The target is a Core-2/I-Branching enzyme from Ancylostoma, and the sequence shown may cover just one domain. The binder is an antibody Fv, with VH and VL each numbered sequentially along the chain. Every structure and outcome here is a model's prediction of the interface, and none is a laboratory measurement.

Target sequence: MCSTFAGYMRVGRESLARAPAKEVQQTEYVQKITKNRTKLISRDIDMSCEGLRSRILPPKELKPLKPFSVAYARIVYEGYEFIEDELRSGYHPQNFFCYSVDSKANDEFNRRIEALQKCFPNVLITKARFDINRFGLFMNHAYYECFKLLADKPGWGYLILMQVRLALQ

Starting design: VH: EVQLQQSGPELVKPGASVKMSCKASGYTFTDYYMHWVKQKPGQGLEWIGYIDPDDGDTKYNEKFKGKATLTSDKSSSTAYMELSSLASEDSAVYYCARQTSRGSFDYWGQGTLVTVSA VL: NIMMTQSPSSLAVSAGEKVTMSCKSSQSVYSSLYKQNYLAWYQQKPGQSPKLLIYWASEQASGVPDRFTGSGSGTDFTLTISSVQAEDLAVYYCHQSVDGPTFGGGTKLEIK

Folding the sequences together gives this model.
């Protein structure tokens, strides 16, 4: 699925329980980015739980999701502020948000993304790191690490495999 | 820089009504519930009710139905509470407070003192 | 209505001492949606409005000194001040917000 991946793939929870990692749909990781987005600048932002919750949590309580919630998996390695903004805009406490961190992520990115897991019980960060190249090598392994974290989490009925965040050239 | 600035003290006679204000700044007024809380001198805190400034929806403690009326004005970012048929037991400090999805009241106004003179 | 019972009603301690105060609810204050106890602690100094110290039973609000800690779950909750300072003279209130907000009666802390 070169450049045609629509930013997600939906997989039913029951299908994941029977499917081995190699049967998770492999998506071509490479998106050709020709836009001027090369300056993802890390800012000095408050990474304490109070700072994160103030920025990410909705202002008012949300209504319960019925009949089930959704889990998300995304492969990430840079652009923390974009990832946080995405989490904020789609946040629901019944949903799960799993980030599979590519081995290319630097120490600052790792520190920031891992802080989310500390402050939000529905945010999960993988421990295994894979180097996912432009041809999608190890992509299914990276998503499978999220499946393993999500397998014992209650309430979700679908897993959405989100498009991988790419370095901009 | 979130601030809730309440109107000044009121000295009123029994049977009268009073309307107090709570002006919000430093945040998007319609995104948060606004609560009102009563505190008699030397006593604890008692919840009155809330308003959702986005749609004007309200909920009251049963004890204050018919006593308190909550309104708001989006254009001025101001919440209002009117107390009717005032009696000596209505003498108190009245607070406005903002509620987050975490359930807590993270910012409070400075309070409005209402004194009902006999 | 969920009743909130605080104890003791007052206590006096010397600066530097550890203080523990209790809050009990008549029913669970757990929100199944956010999977958190909707239990908060407020500090009210003389002549001031309440200030949020703790939310979700154990999480410090912004700018709250580390000496203030909350603990507990279900119906039994505790606020602990590890080393009391002179400026901690206040009444402390617990508060549930899972079902129609209610406050405890308060615990008055005095510094000898």
């Amino acid at each position: 699925m070169c450049s045609t991946f629509a930013g997600y793939m939906r997989v039913g929870r029951e299908s994941l329980a029977r499917a081995p990692a190699k049967e998770v749909q492999q998506t071509e990781y490479v998106q050709k980015i020709t836009k001027n987005r090369t300056k993802l600048i890390s800012r000095d932002i408050d990474m304490s739980c109070e700072g994160l919750r103030s920025r990410i949590l909705p202002p008012k309580e949300l209504k319960p999701l019925k009949p089930f919630s959704v889990a998300y998996a995304r492969i990430v390695y840079e652009g923390y502020e974009f990832i946080e903004d995405e989490l904020r805009s789609g946040y629901h406490p019944q949903n799960f948000f799993c980030y599979s961190v590519d081995s290319k992520a630097n120490d600052e990115f790792n520190r920031r993304i891992e802080a989310l897991q500390k402050c939000f019980p529905n945010v999960l960060i993988t421990k295994a790191r894979f180097d996912i190249n432009r041809f999608g090598l190890f992509m299914n392994h990276a998503y499978y690490e999220c499946f393993k974290l999500l397998a014992d989490k209650p309430g979700w009925g679908y897993l959405i495999l989100m498009q991988v965040r790419l370095a901009l050239q | 820089e979130v601030q809730l600035q309440q109107s000044g003290p009121e000295l009123v006679k029994p049977g009268a009504s009073v309307k107090m204000s709570c002006k919000a700044s430093g945040y998007t007024f319609t995104d948060y519930y606004m609560h009102w809380v009563k505190q008699k001198p030397g006593q604890g805190l008692e919840w009155i009710g809330y308003i959702d400034p986005d749609d004007g929806d309200t909920k009251y403690n049963e004890k204050f139905k018919g006593k308190a009326t909550l309104t708001s004005d989006k254009s001025s970012s101001t919440a209002y509470m009117e107390l009717s048929s005032l009696a000596s037991e209505d003498s108190a400090v009245y607070y406005c407070a903002r509620q987050t999805s975490r359930g807590s009241f993270d910012y409070w106004g400075q309070g409005t003192l209402v004194t009902v003179s006999a | 209505n969920i009743m909130m019972t605080q104890s003791p009603s007052s206590l006096a301690v010397s600066a530097g001492e550890k203080v523990t105060m209790s809050c009990k609810s008549s029913q669970s204050v757990y929100s199944s949606l956010y999977k958190q106890n909707y239990l908060a602690w407020y500090q009210q100094k003389p002549g001031q409005s309440p200030k949020l110290l703790i939310y979700w039973a154990s999480e410090q609000a912004s700018g709250v000194p580390d000496r203030f800690t909350g603990s507990g779950s279900g119906t039994d909750f505790t606020l602990t001040i590890s080393s009391v300072q002179a400026e901690d003279l206040a009444v402390y209130y617990c508060h549930q917000s899972v079902d129609g907000p209610t406050f405890g009666g308060g615990t008055k802390l005095e510094i000898k």

The target site runs from helical residues E50, R53 and S54 into a loop spanning L57 to P64. A second loop, bearing H92, P93 and Q94, lies nearby, along with F96 and P121. At the start, VH sits mainly against P58 to K60, VL CDR-L1 meets E61, P93 and Q94, and the CDR-L2 region joins VH R102 at the helix. Each variant is made from the incumbent, the best design so far, and compared with it.

## Variant 1

VL Y34I/K35V: probably a much worse binder. In the incumbent, VL Y34 of CDR-L1 rests against target E61 and P93, while VL K35 has no consistent contact. The variant cannot be placed reliably, so its new contacts are unknown. Isoleucine may lack the reach and flat face of tyrosine, though the two mutations cannot be judged separately.

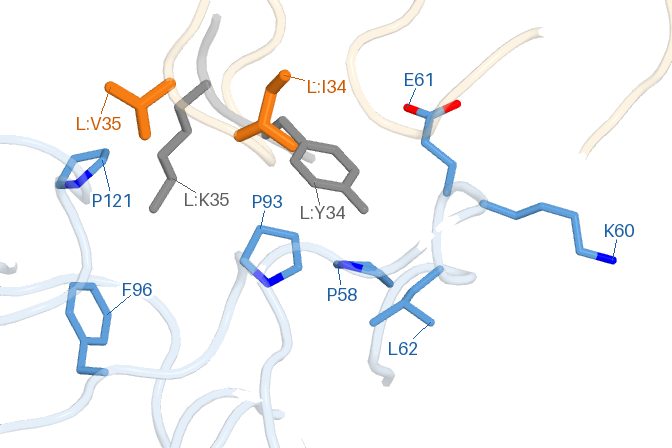
VL Y34I/K35V near target E61, L62 and P93, with old side chains in gray, new ones in orange and target residues in blue. These views use one predicted model apiece and draw its polar contacts as dashes; the text counts only contacts that most of the models share.

## Variant 2

In the computational screen, VH R102Q with VL E59M is predicted to weaken binding greatly. VH R102 in CDR-H3 forms a salt bridge with target E50 and touches L57, and VL E59 in CDR-L2 pairs with target R53. No dependable pose emerges. Both replacements are neutral, so lost charge pairing with the helix is a plausible cause.

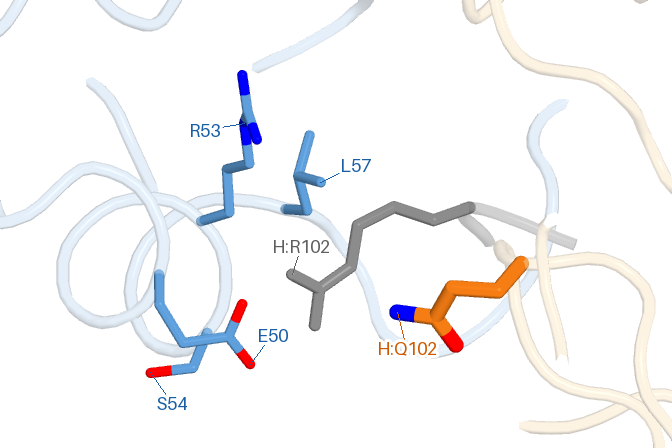
VH R102Q with target E50, R53, S54 and L57.

## Variant 3

With VH S101F and VL S62Q, predicted affinity drops sharply. VH S101 nestles against target P58, K60 and E61 and hydrogen-bonds to the backbone of P58 and P59. VL S62 lies against target E50. The new placement is uncertain, but phenylalanine has no hydroxyl and may be too bulky for the serine's niche.

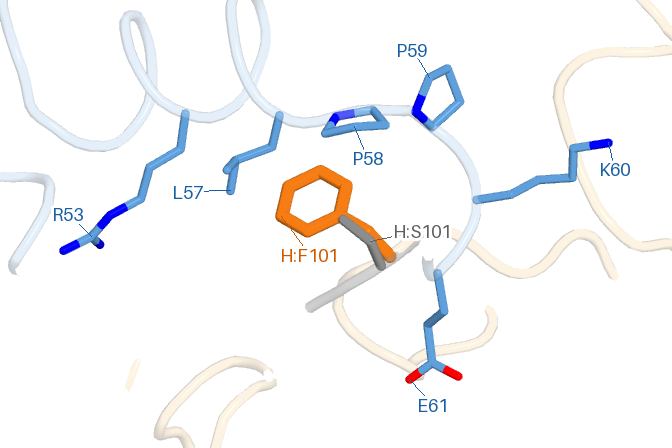
VH S101F beside the target loop from L57 to E61.

## Variant 4

VH T30S with VL Y55D likely makes a far looser binder than the incumbent. VH T30 bonds to target K60 through its backbone, which serine could also do. Framework residue VL Y55 hydrogen-bonds to target E50 and R53 and leans on R53. The model finds no reliable arrangement. Aspartate is the likelier culprit, since it removes the ring and brings negative charge near E50.

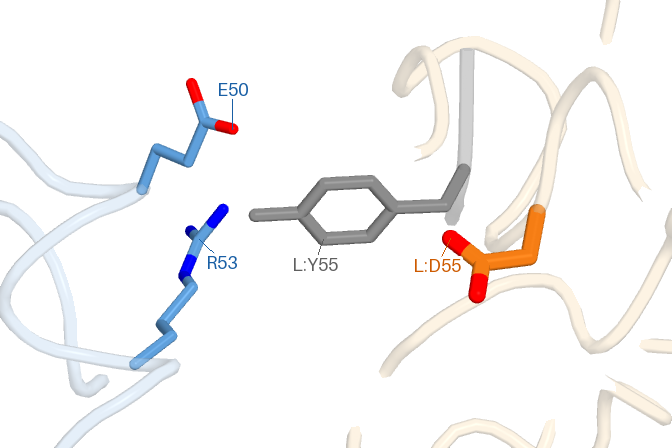
VL Y55D with target E50 and R53.

## Variant 5

VH R102H with VL Y34W: likely a much poorer binder than the incumbent. The model cannot settle on a complex. Histidine is short and mostly neutral, a doubtful substitute for arginine opposite target E50. Tryptophan keeps a ring for target E61 and P93, but may be too wide there.

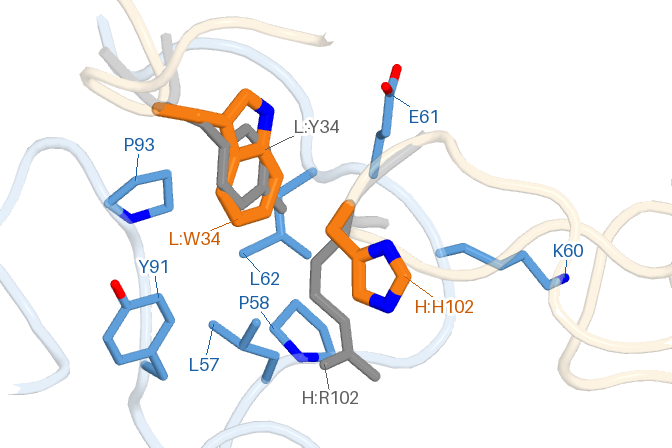
VL Y34W and VH R102H near target L57, E61, L62 and P93.

## Variant 6

For VH S101E/R102L, the predicted outcome is a large loss of affinity. These CDR-H3 neighbors link the target's loop to its helix, and the variant has no trustworthy pose. Glutamate may crowd the loop and repel target E61. Leucine could still suit target L57 but cannot pair with E50.

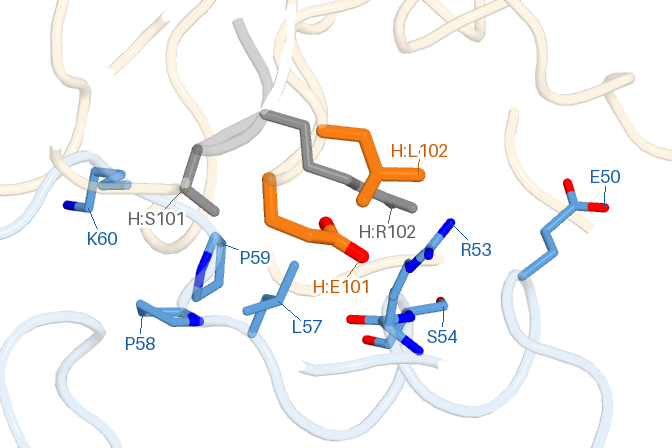
VH S101E/R102L with target E50, R53 and L57 to K60.

## Variant 7

VH D52Q/S101K: probably a far weaker binder. VH D52 in CDR-H2 forms a salt bridge with target K60. Glutamine removes that attraction, while lysine puts a long, positive side chain near the same K60. Either could hurt, but the modelled complex is too uncertain to tell.

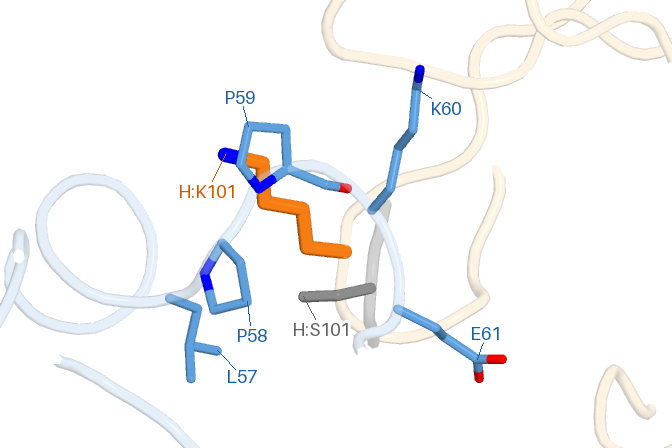
VH S101K, with the variant laid onto the earlier design's pose, beside target L57 to E61.

## Variant 8

VH Y32L with VL Y38L is predicted to weaken binding substantially. VH Y32 in CDR-H1 lies against target P59, whereas VL Y38 only grazes target E61. No reliable placement results. Aromatic rings often stack well on proline, so leucine may cover P59 poorly. Losing the VL ring could also unsettle CDR-L1.

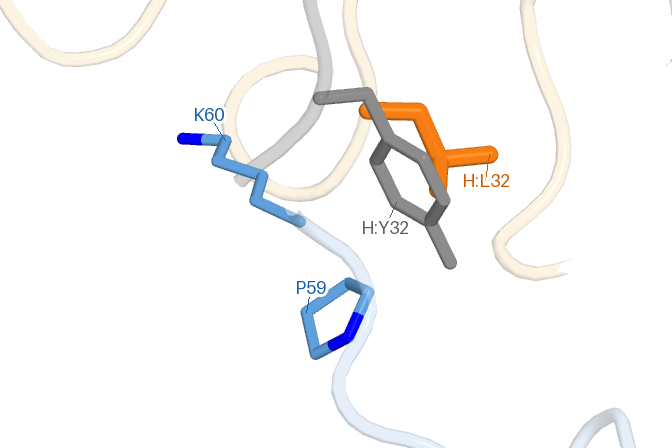
VH Y32L with target P59 and K60.

## Variant 9

As a result of VL K35N/E59N, predicted affinity decreases. VL K35 has no regular target partner, but VL E59 makes the salt bridge to target R53. The pose is again unresolved. Asparagine is polar but uncharged, so this result and the earlier methionine both fit a preference for an acid opposite R53.

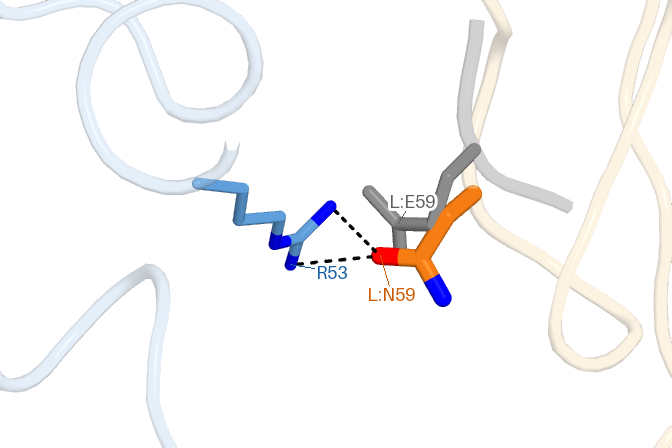
VL E59N with target R53.

## Variant 10

VL L33V/Y38F likely makes a tighter binder. VL L33 touches target P93 and Q94, and the shorter valine meets P64 and Q94 instead. VL F38 grazes target E61 much as tyrosine did. Nearby, VL Y34 gains a hydrogen bond to the backbone of target L62, while VH S101 loses its close fit against P58 and E61. CDR-L1 may be seated better, though neither mutation is tested alone. Both carry forward in the new incumbent.

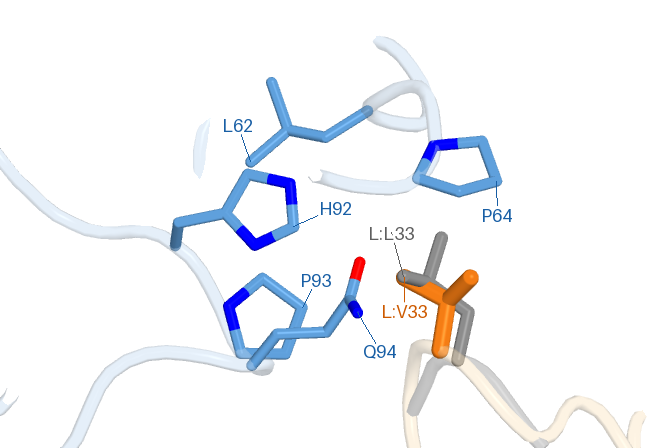
VL L33V with target L62, P64, H92, P93 and Q94.

## Variant 11

VL S31N/E59D: likely a better binder than the incumbent. VL S31 has no lasting contact, whereas asparagine reaches target E61 with a hydrogen bond. VL D59 keeps the salt bridge to target R53 while giving up the glutamate's packing against it, and VL Y55 now also rests on target E50. Charge therefore seems to matter more than length at VL 59. The pair is carried forward.

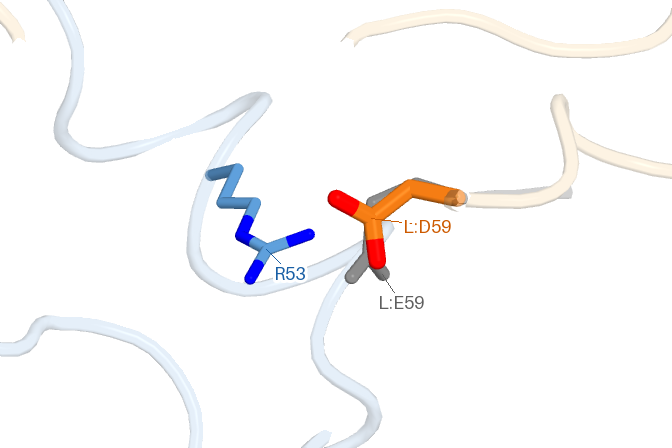
VL E59D with target R53.

## Variant 12

For VH Y33E/R102Y, the prediction is a loss of affinity. VH Y33 lies along target K60, but glutamate makes no consistent contact despite its complementary charge. VH Y102 keeps the contact with target L57 and loses the arginine's salt bridge to E50 and its contact with R53. VL Y55 also stops resting on E50. The ring at VH 33 and the charge at VH 102 may both be missed.

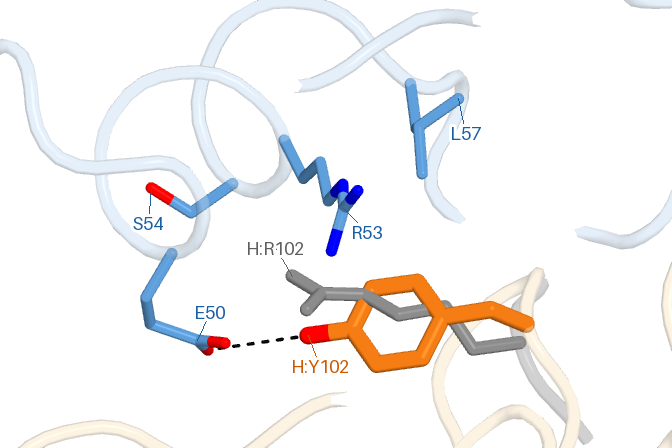
VH R102Y with target E50, R53, S54 and L57.

## Variant 13

VH S101N with VL W56N: probably a much worse binder. VH N101 preserves the hydrogen bonds to the backbone of target P58 and P59, but leans on P59 instead of K60. VL W56 in CDR-L2 covers target R53 and L57, and asparagine holds neither. VH R102 also loses E50, R53 and L57. New contacts from VH Q99 and VL F38 to target E61, and from VL V33 to P93, apparently cannot offset the loosened grip on the helix.

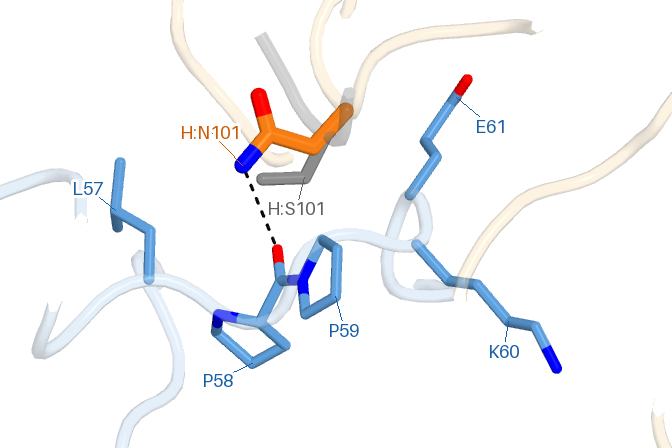
VH S101N beside target L57 to E61.

## Variant 14

VH Q99R with VL F38Y is predicted to strengthen binding. VH Q99 in CDR-H3 only brushes target P59, while the longer, positive arginine forms a salt bridge with E61. VH S101 regains its fit against P58 and E61, although VL N31 loses its hydrogen bond to E61. VL 38 returns to tyrosine and still just grazes E61. The salt bridge is the likeliest source of the gain, though it is not isolated. This variant becomes the incumbent.

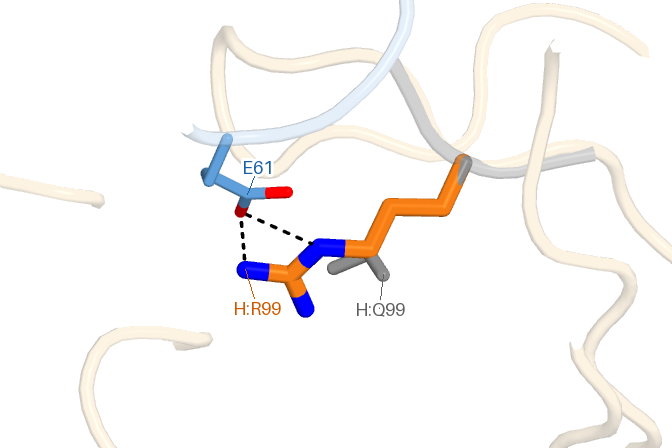
VH Q99R with target E61.

## Variant 15

With VH S101R and VL S62H, predicted affinity falls steeply. VH R101 keeps the backbone bond to target P59 and touches L57, but loses the serine's bond to P58 and its fit against P58, K60 and E61. VL H62 loses the serine's faint contact with target E50. VH R102 lets go of E50, R53 and L57, perhaps displaced by its enlarged neighbor. Gains from VH D52 at K60, VL N31 at E61 and VL V33 at P93 do not appear to compensate.

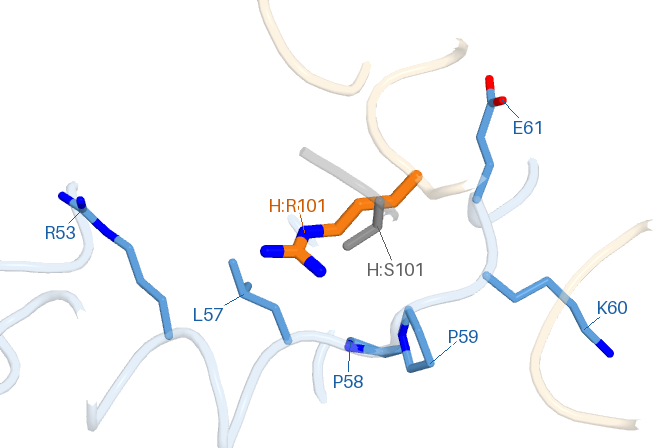
VH S101R with target R53 and L57 to E61.

## Variant 16

VH S101T with VL Y34R likely makes a far looser binder. Threonine keeps a hydroxyl but adds a methyl group in a snug spot. Arginine removes the ring that meets target E61 and P93, along with the hydroxyl that presumably bonds to the L62 backbone. No credible pose remains, so the loss cannot be assigned to either mutation.

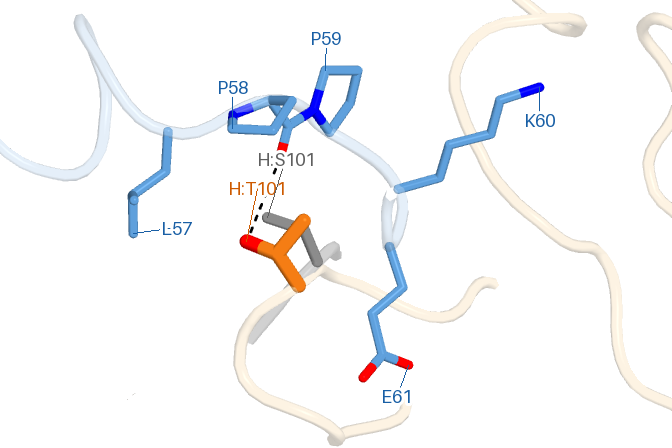
VH S101T beside target L57 to E61.

## What the target wants

The best design is variant 14, which differs from the start by VH Q99R and VL S31N/L33V/E59D. It is predicted to bind far better than the start, and its interface is modelled with confidence.

Final design: VH: EVQLQQSGPELVKPGASVKMSCKASGYTFTDYYMHWVKQKPGQGLEWIGYIDPDDGDTKYNEKFKGKATLTSDKSSSTAYMELSSLASEDSAVYYCARRTSRGSFDYWGQGTLVTVSA VL: NIMMTQSPSSLAVSAGEKVTMSCKSSQSVYNSVYKQNYLAWYQQKPGQSPKLLIYWASDQASGVPDRFTGSGSGTDFTLTISSVQAEDLAVYYCHQSVDGPTFGGGTKLEIK

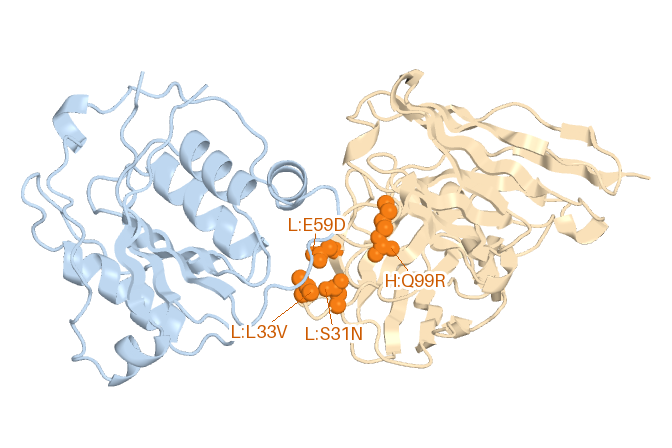
The whole final complex, with the target in pale blue, the binder in pale orange and side chains that differ from the start as orange spheres.

The predictions favor an opposite charge for each of the site's main charged residues: VH R102 for target E50, VH R99 for E61, VH D52 for K60, and an acid at VL 59 for R53, where the shorter aspartate suffices.

They also favor aromatic cover around those pairs. VH Y32 and Y33 lie on target P59 and K60, VL Y34 on E61 and P93, and VL Y55 and W56 on the surface formed by E50, R53 and L57. A compact valine suits VL 33 beside target P64 and Q94, and VL 38 accepts tyrosine or phenylalanine. VH 101 appears to need a small serine that fits the loop and bonds to its backbone.

Mutations were always tested in pairs, so these preferences are inferences. Within that limit, the predictions argue against enlarging VH S101, neutralizing the salt bridges, or replacing the contacting rings, even with a charge that looks complementary.